A tryptophan on a helix, surrounded by lysines, an arginine and histidines, marks the binding site on this target, a GIY-YIG nuclease family protein from Bacillota. The binder is an antibody Fv. All structures here are computer models, and every effect on binding is predicted from them, not measured.

Target sequence: MKFYRYLYVGDTVRNPGRVKWKLKHHAGVQVYVITLAPSPDQLEIFHSAYLKQKFYRYHPPIVVGIAASHNEAVEIVIKMTQECLKTLGNCDLKEFLKRKANKR

Starting design: VH: EVQLVQSGAEVKKPGESLKISCKGSGYTFTDEPIGWVRQMPGKGLEWMGIIFPEYNDIRYSPSFQGQVTISADKSITTAYLQWSSLKASDTAMYYCARDDLGPGVRLEHWGQGTLVTVSS VL: DIVMTQTPLSSPVTLGQPASISCRSSQSLQEDFAEVELYWLQQRPGQPPRLLIYEASNLASGVPDRFSGSGAGTDFTLKISRVEAEDVGVYYCMQDYDEYYTFGGGTKVEIK

Predicted starting complex, target first:
Amino acid sequence: MKFYRYLYVGDTVRNPGRVKWKLKHHAGVQVYVITLAPSPDQLEIFHSAYLKQKFYRYHPPIVVGIAASHNEAVEIVIKMTQECLKTLGNCDLKEFLKRKANKR
Amino acid sequence: EVQLVQSGAEVKKPGESLKISCKGSGYTFTDEPIGWVRQMPGKGLEWMGIIFPEYNDIRYSPSFQGQVTISADKSITTAYLQWSSLKASDTAMYYCARDDLGPGVRLEHWGQGTLVTVSS
Amino acid sequence: DIVMTQTPLSSPVTLGQPASISCRSSQSLQEDFAEVELYWLQQRPGQPPRLLIYEASNLASGVPDRFSGSGAGTDFTLKISRVEAEDVGVYYCMQDYDEYYTFGGGTKVEIK
């Protein structure tokens, strides 16, 4: 499991470093993750418990955001979308995140 | 003002037990993991393992799994590295380090080291 | 396990001259989107290690700007623009890309 260079963290997430450590080491933590989806234009939001599924063991995701609730995860995606519109003039979130990660 | 203060140097014989300590201060001890690093005489650094003290979440390097015990006592903000039966090959300098898992910084705070000498 | 290979093993340098230290990983430490999980540590004689560079290129707090880090993928470099007497010591790269930290073998910087 890998984390986005400029990870989005929900305001109600306590101890983001601890959450990252537990996610990376499969130590069990209850949060919602926002990940890069396989499809070109999508992010996915799901509970960290789903990372135990066989698919994610074989295809570990890149986590771009963490949130304490599903609603907070949605708010993060809305924020990303607003930033994407301001920066690129479109809603291509994967392209926005890629360009942001590659800037120095 | 984060400080990690390690216990003093040890001279031991093979087969003896040993527990060395790393006391953290200047931060909330349960918020950040403590890692242990070995440096054999004249050699490089080796990561041994890490503990998150809140729930005793411990992860060992494969090379050290079953060879040492990492633990913590959060009531006195102290992490430990322990051997049940020392070998001469355990002669080394041992460092603890706080792994600040926040964005952008890792392993910024280190203890002063504990020299362990194991000889007949 | 990700193997980290450092070159040279020893770098004797004249005071005021540059030094360059290479670190190569057995697999890429960089994916599109992801954090670059490569670190540089300095160990002065008789002292504990000290963080110099995090995420390949960012200076840690209190590190002079004569130090710089660069690189991507499998190949990373630490440079000292002008070596000073206080820069004598052993330099280690470290990866945190996989489940376990691994260090390079170290590069000793010393004054000729």

Numbering is sequential along each chain. Binder residues are marked VH or VL, and unmarked residues are the target's. Initially, VH loops surround Trp21, while the first VL loop lies along Phe3 to Arg5. Each mutant is built on and compared with the baseline, the best design so far.

VH p.Tyr55Asp/p.Asp99Glu is expected to enhance affinity greatly. VH Tyr55, in CDR-H2, only grazes Arg18 and Lys22, whereas aspartate forms a salt bridge with Lys22. In CDR-H3, VH Asp99 has no steady partner, but the longer glutamate hydrogen-bonds to Trp21. Either could drive the gain, and both enter the baseline.

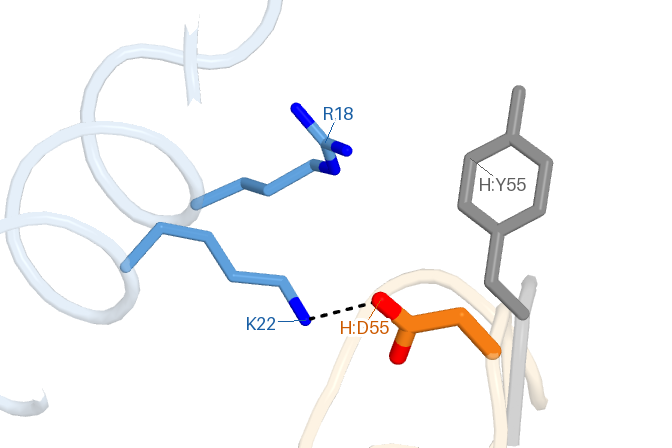
VH p.Tyr55Asp near Arg18 and Lys22, with the old side chain gray, the new one orange and target residues blue. The close-ups each come from a single predicted structure, whose polar contacts are dashed; the text counts only contacts that most of the models share.

With VH p.Asp55Tyr/VL p.Phe33Asp, predicted affinity is far lower. No reliable pose emerges. The mutations remove an acid that pairs with Lys22 and put a charge where a CDR-L1 ring fills the largely nonpolar pocket of Tyr4, Leu36, Ile62, Leu97 and Lys98. Both are plausibly costly.

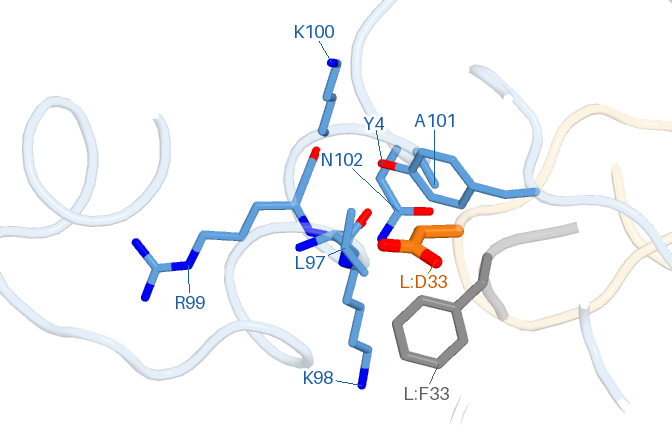
VL p.Phe33Asp, overlaid on the earlier pose, near Tyr4, Leu97 and Lys98.

VL p.Phe33Ile/p.Glu99Thr leaves predicted affinity about the same and is not kept. Isoleucine keeps the pocket hydrophobic, trading Ile62 for Ala101. Threonine, in CDR-L3, retains a backbone hydrogen bond to His25 but loses glutamate's bond to His26.

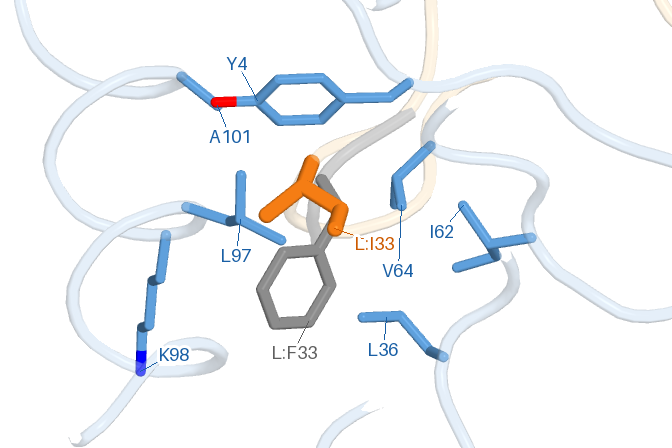
VL p.Phe33Ile among Tyr4, Leu36, Ile62 and Ala101.

The calculation strongly disfavors VH p.Glu54Val/VL p.Phe33Trp. Valine still touches Arg18 but cannot form glutamate's salt bridge. Tryptophan keeps the pocket contacts and adds Lys94. Lost charge pairing, excess bulk or both may be responsible.

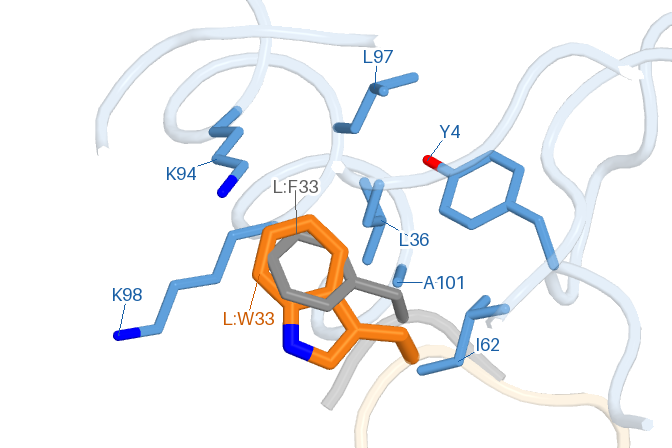
VL p.Phe33Trp among Tyr4, Leu36, Lys94 and Leu97.

The modelled interaction gets weaker with VH p.Arg59His. The CDR-H2 arginine rests against Trp21 and His25 and hydrogen-bonds to the His25 backbone. Histidine touches Trp21 and Ala27, and is probably too short to make that bond.

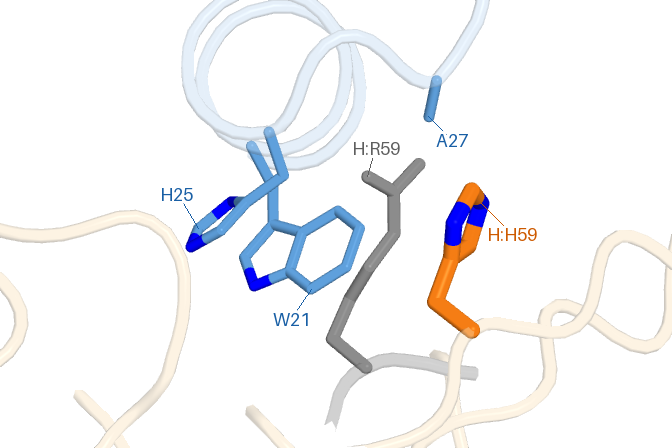
VH p.Arg59His beside Trp21, His25 and Ala27.

VH p.Phe52Ile comes out behind in the prediction. Both side chains contact Arg18, Trp21 and Lys22, but a flat ring may fit this helix face better than a beta-branched chain. Hydrogen bonds to Trp21 and His26 also disappear elsewhere.

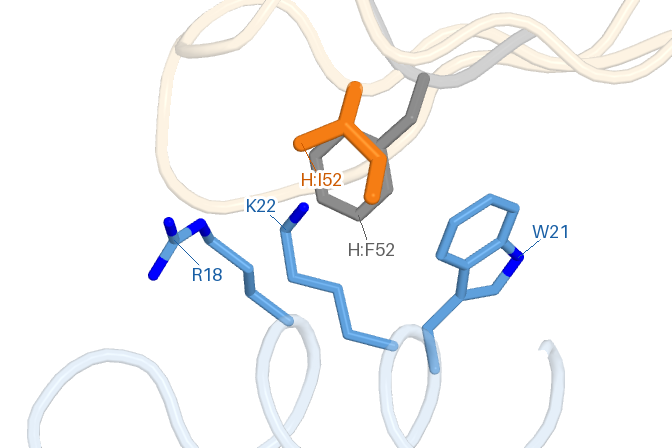
VH p.Phe52Ile against Arg18, Trp21 and Lys22.

VH p.Asp55Trp/p.Arg59Val is expected to reduce affinity sharply. The complex cannot be modelled with confidence, so the new contacts are unknown. Chemically, tryptophan cannot replace the salt bridge to Lys22, nor valine the side-chain hydrogen bond to the His25 backbone.

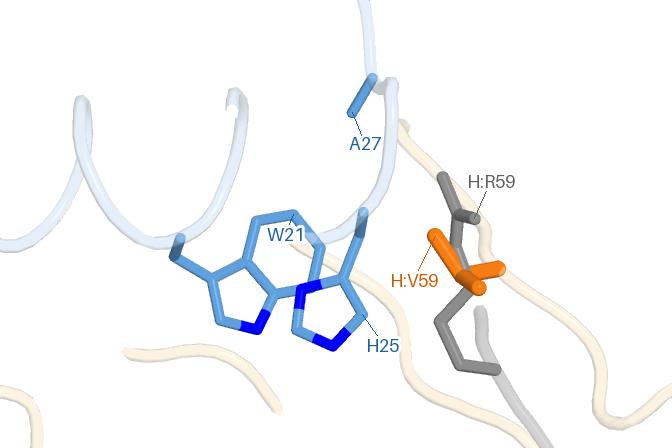
VH p.Arg59Val with Trp21, His25 and Ala27.

For VH p.Asp57Asn/p.Leu101Gln, the modelled interaction gets much weaker. Asparagine touches Ala27, giving up aspartate's Trp21 packing and Lys22 salt bridge. Glutamine keeps leucine's contacts with Gly17 and Trp21 but brings a polar amide to a nonpolar surface. Their effects cannot be separated.

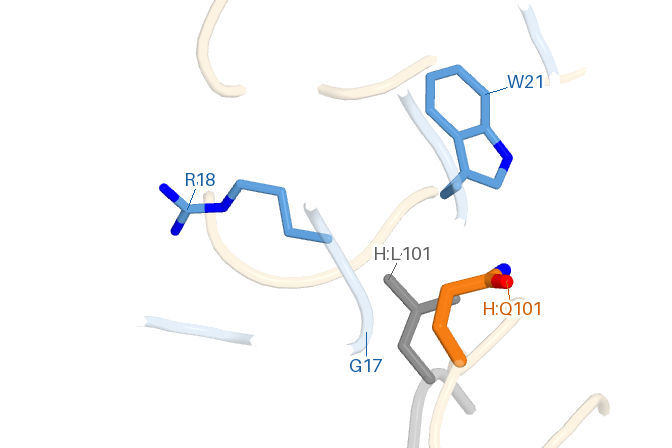
VH p.Leu101Gln near Gly17, Arg18 and Trp21.

VL p.Asp32Ser/p.Asp98Asn comes out about level in the prediction, so the baseline stands. Serine loses a salt bridge to Lys98, suggesting that this pair is dispensable. VL position 98 only brushes the target with either side chain.

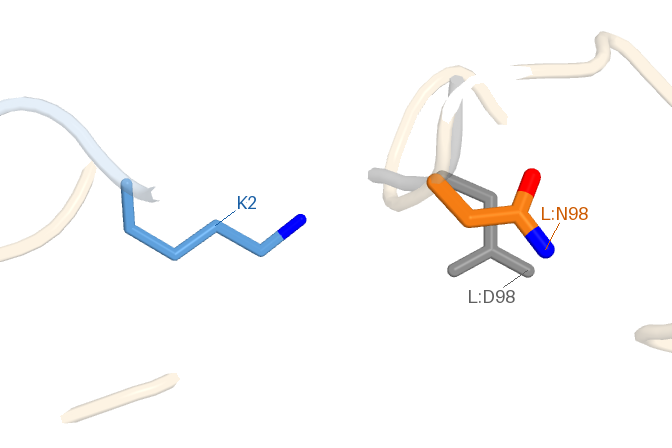
VL p.Asp98Asn near Lys2.

Predicted affinity is lower for VH p.Leu101Phe/VL p.Val36Thr. Phenylalanine meets Gly17 and Trp21 as leucine does, while threonine loses a marginal contact with Arg5. The larger ring may disturb its neighbors, since VH Glu99 loses its Trp21 hydrogen bond, but neither mutation is tested alone.

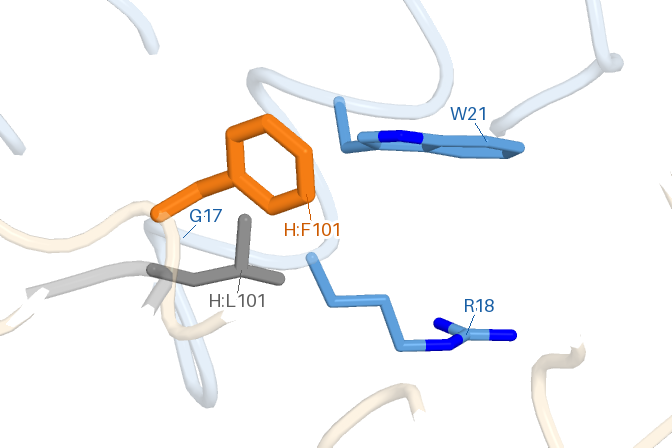
VH p.Leu101Phe beside Gly17, Arg18 and Trp21.

VH p.Leu101Tyr is disfavored by the calculation. Tyrosine keeps leucine's partners, reaches Lys20 and hydrogen-bonds to Lys24. However, VH Arg59 loses its His25 packing and VH Glu99 its Trp21 bond, so the added contacts may come at the neighbors' expense.

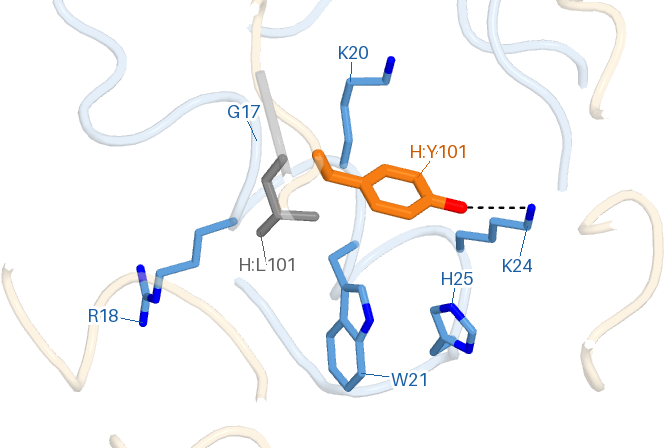
VH p.Leu101Tyr among Gly17, Lys20, Trp21 and Lys24.

VH p.Phe52Leu/VL p.Phe33Ile makes little difference to predicted affinity and is set aside. Leucine preserves packing with Arg18, Trp21 and Lys22, and isoleucine again occupies the pocket. Leucine may suit VH position 52 better than isoleucine because it branches farther from the backbone, though the second mutation clouds the comparison.

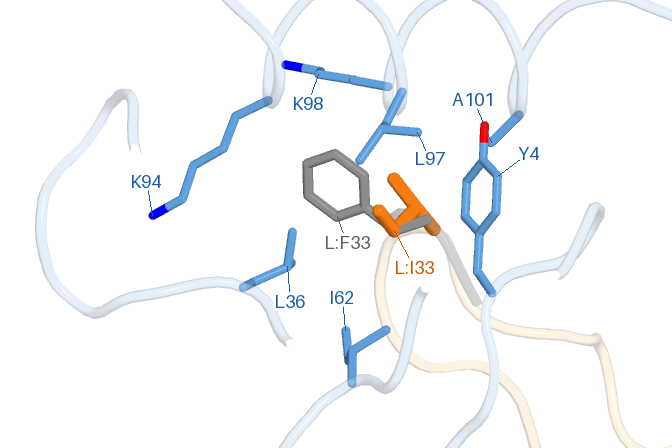
VL p.Phe33Ile near Tyr4, Leu36, Lys98 and Ala101.

The modelled interaction gets stronger with VL p.Glu37Tyr. The CDR-L1 glutamate has no steady target contact, whereas tyrosine lies against Lys2 and hydrogen-bonds to the Phe3 backbone. A ring tipped with a hydroxyl seems well suited to doing both, and it joins the baseline.

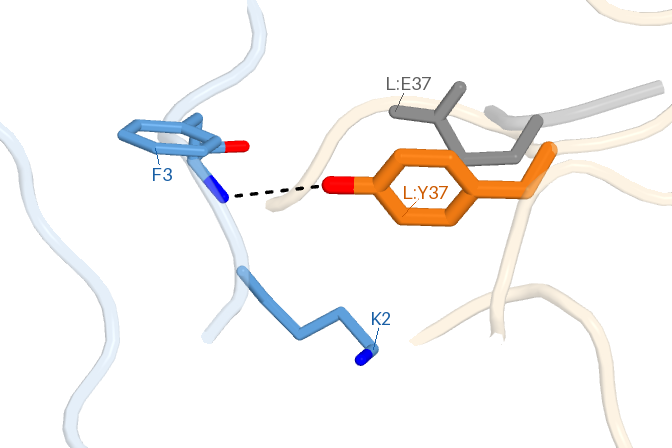
VL p.Glu37Tyr beside Lys2 and Phe3.

The calculation is largely indifferent to VL p.Phe33Tyr/p.Glu99Asn, which is not carried forward. Tyrosine keeps the pocket contacts and adds a hydrogen bond to the Lys94 backbone. Asparagine holds His25 but loses His26. These changes may be small or may cancel.

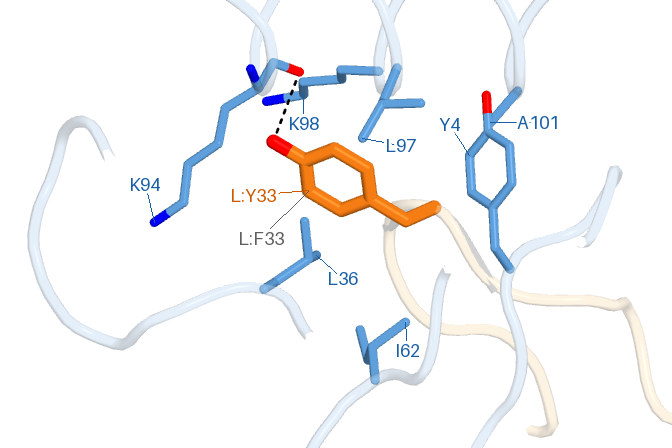
VL p.Phe33Tyr among Tyr4, Ile62, Lys94 and Lys98.

VL p.Phe33Val/p.Tyr97Leu comes out ahead in the prediction and becomes the baseline. Valine gives up Leu36 and Leu97, gains Ala101 and keeps the backbone pairing with Arg5. Leucine still touches Lys2 without tyrosine's backbone hydrogen bond, and VL Glu31 gains a salt bridge to Lys2. The smaller side chains may let the loops settle differently, but neither can take sole credit.

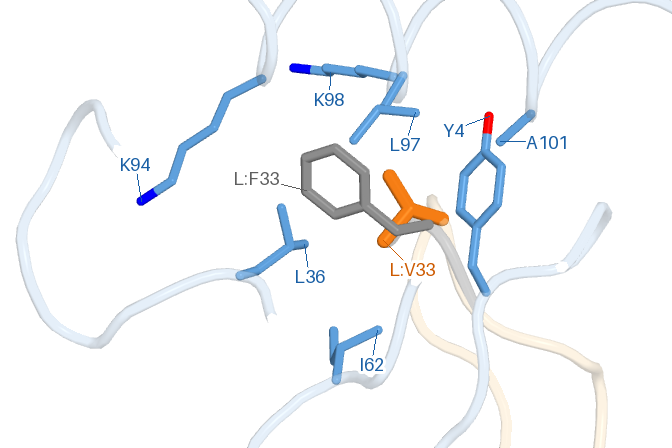
VL p.Phe33Val among Tyr4, Ile62, Lys98 and Ala101.

Predicted affinity is essentially unchanged by VL p.Gln30Ser, and the baseline stays. Neither side chain makes steady contact with the target from this CDR-L1 position.

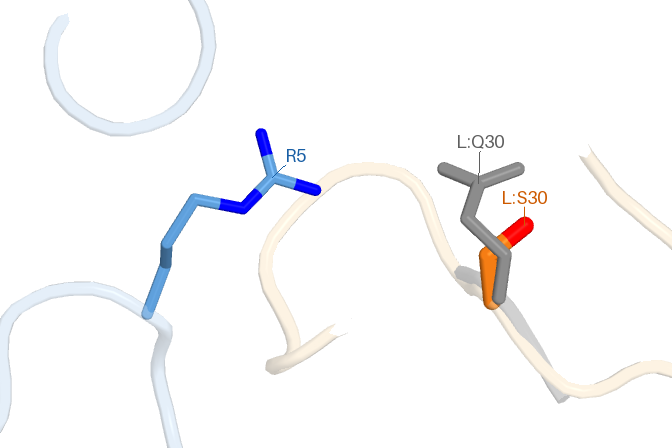
VL p.Gln30Ser with Arg5.

VL p.Glu99Tyr is expected to reduce affinity. Tyrosine keeps glutamate's packing and backbone bond with His25, so its own contacts do not explain the result. Neighboring VL Asp98 loses a backbone hydrogen bond to Lys24, perhaps because the ring shifts the loop.

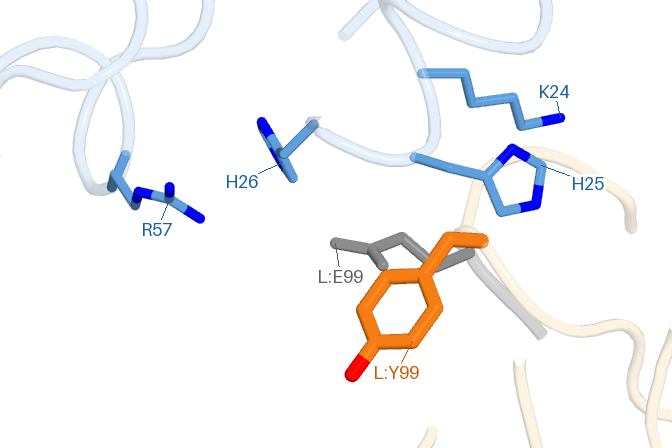
VL p.Glu99Tyr near Lys24, His25, His26 and Arg57.

With VL p.Gln30Ser/p.Glu99Asp, the modelled interaction is about as strong as before, and neither mutation is kept. Serine again has no steady partner, while aspartate gives up the His25 bond and only skims Lys24 and His25. That bond therefore seems to contribute little.

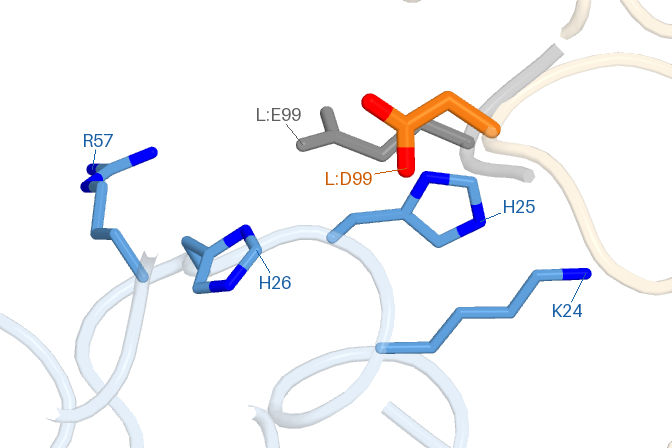
VL p.Glu99Asp near Lys24, His25, His26 and Arg57.

The best design carries VH p.Tyr55Asp/p.Asp99Glu and VL p.Phe33Val/p.Glu37Tyr/p.Tyr97Leu. Its interface is confidently modelled, and its predicted affinity is far higher than that of the starting design.

Final design: VH: EVQLVQSGAEVKKPGESLKISCKGSGYTFTDEPIGWVRQMPGKGLEWMGIIFPEDNDIRYSPSFQGQVTISADKSITTAYLQWSSLKASDTAMYYCAREDLGPGVRLEHWGQGTLVTVSS VL: DIVMTQTPLSSPVTLGQPASISCRSSQSLQEDVAEVYLYWLQQRPGQPPRLLIYEASNLASGVPDRFSGSGAGTDFTLKISRVEAEDVGVYYCMQDLDEYYTFGGGTKVEIK

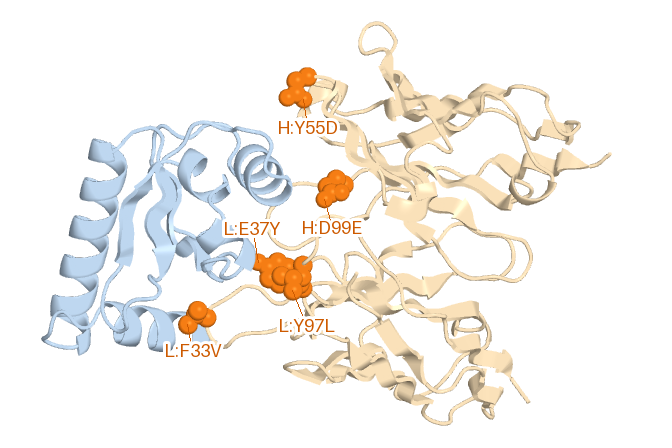
The final complex, with the target pale blue, the binder pale orange and side chains that differ from the start as orange spheres.

Against this target, the predictions favor nonpolar packing around Trp21, bordered by acids that meet the helix's basic residues. VH Pro33, VH Phe52 and VH Leu101 supply the packing, joined by VH Glu99. VH Glu54 pairs with Arg18, VH Asp55 and VH Asp57 with Lys22, VL Glu35 with Lys20, and VL Asp96 with Lys24. VH position 59 does best with arginine, which reaches the His25 backbone.

Along the target's N-terminal stretch, the calculations favor backbone pairing with Phe3 and Arg5, tyrosine at VL position 37, and a hydrophobic side chain at VL position 33, where valine does best in combination with VL Leu97. They disfavor isoleucine at VH position 52, histidine at VH position 59, and tyrosine at VH position 101 or VL position 99. With less certainty, because the evidence comes from paired mutations, they also argue against removing the CDR-H2 acids, replacing VH Leu101 with glutamine or phenylalanine, and placing aspartate or tryptophan at VL position 33.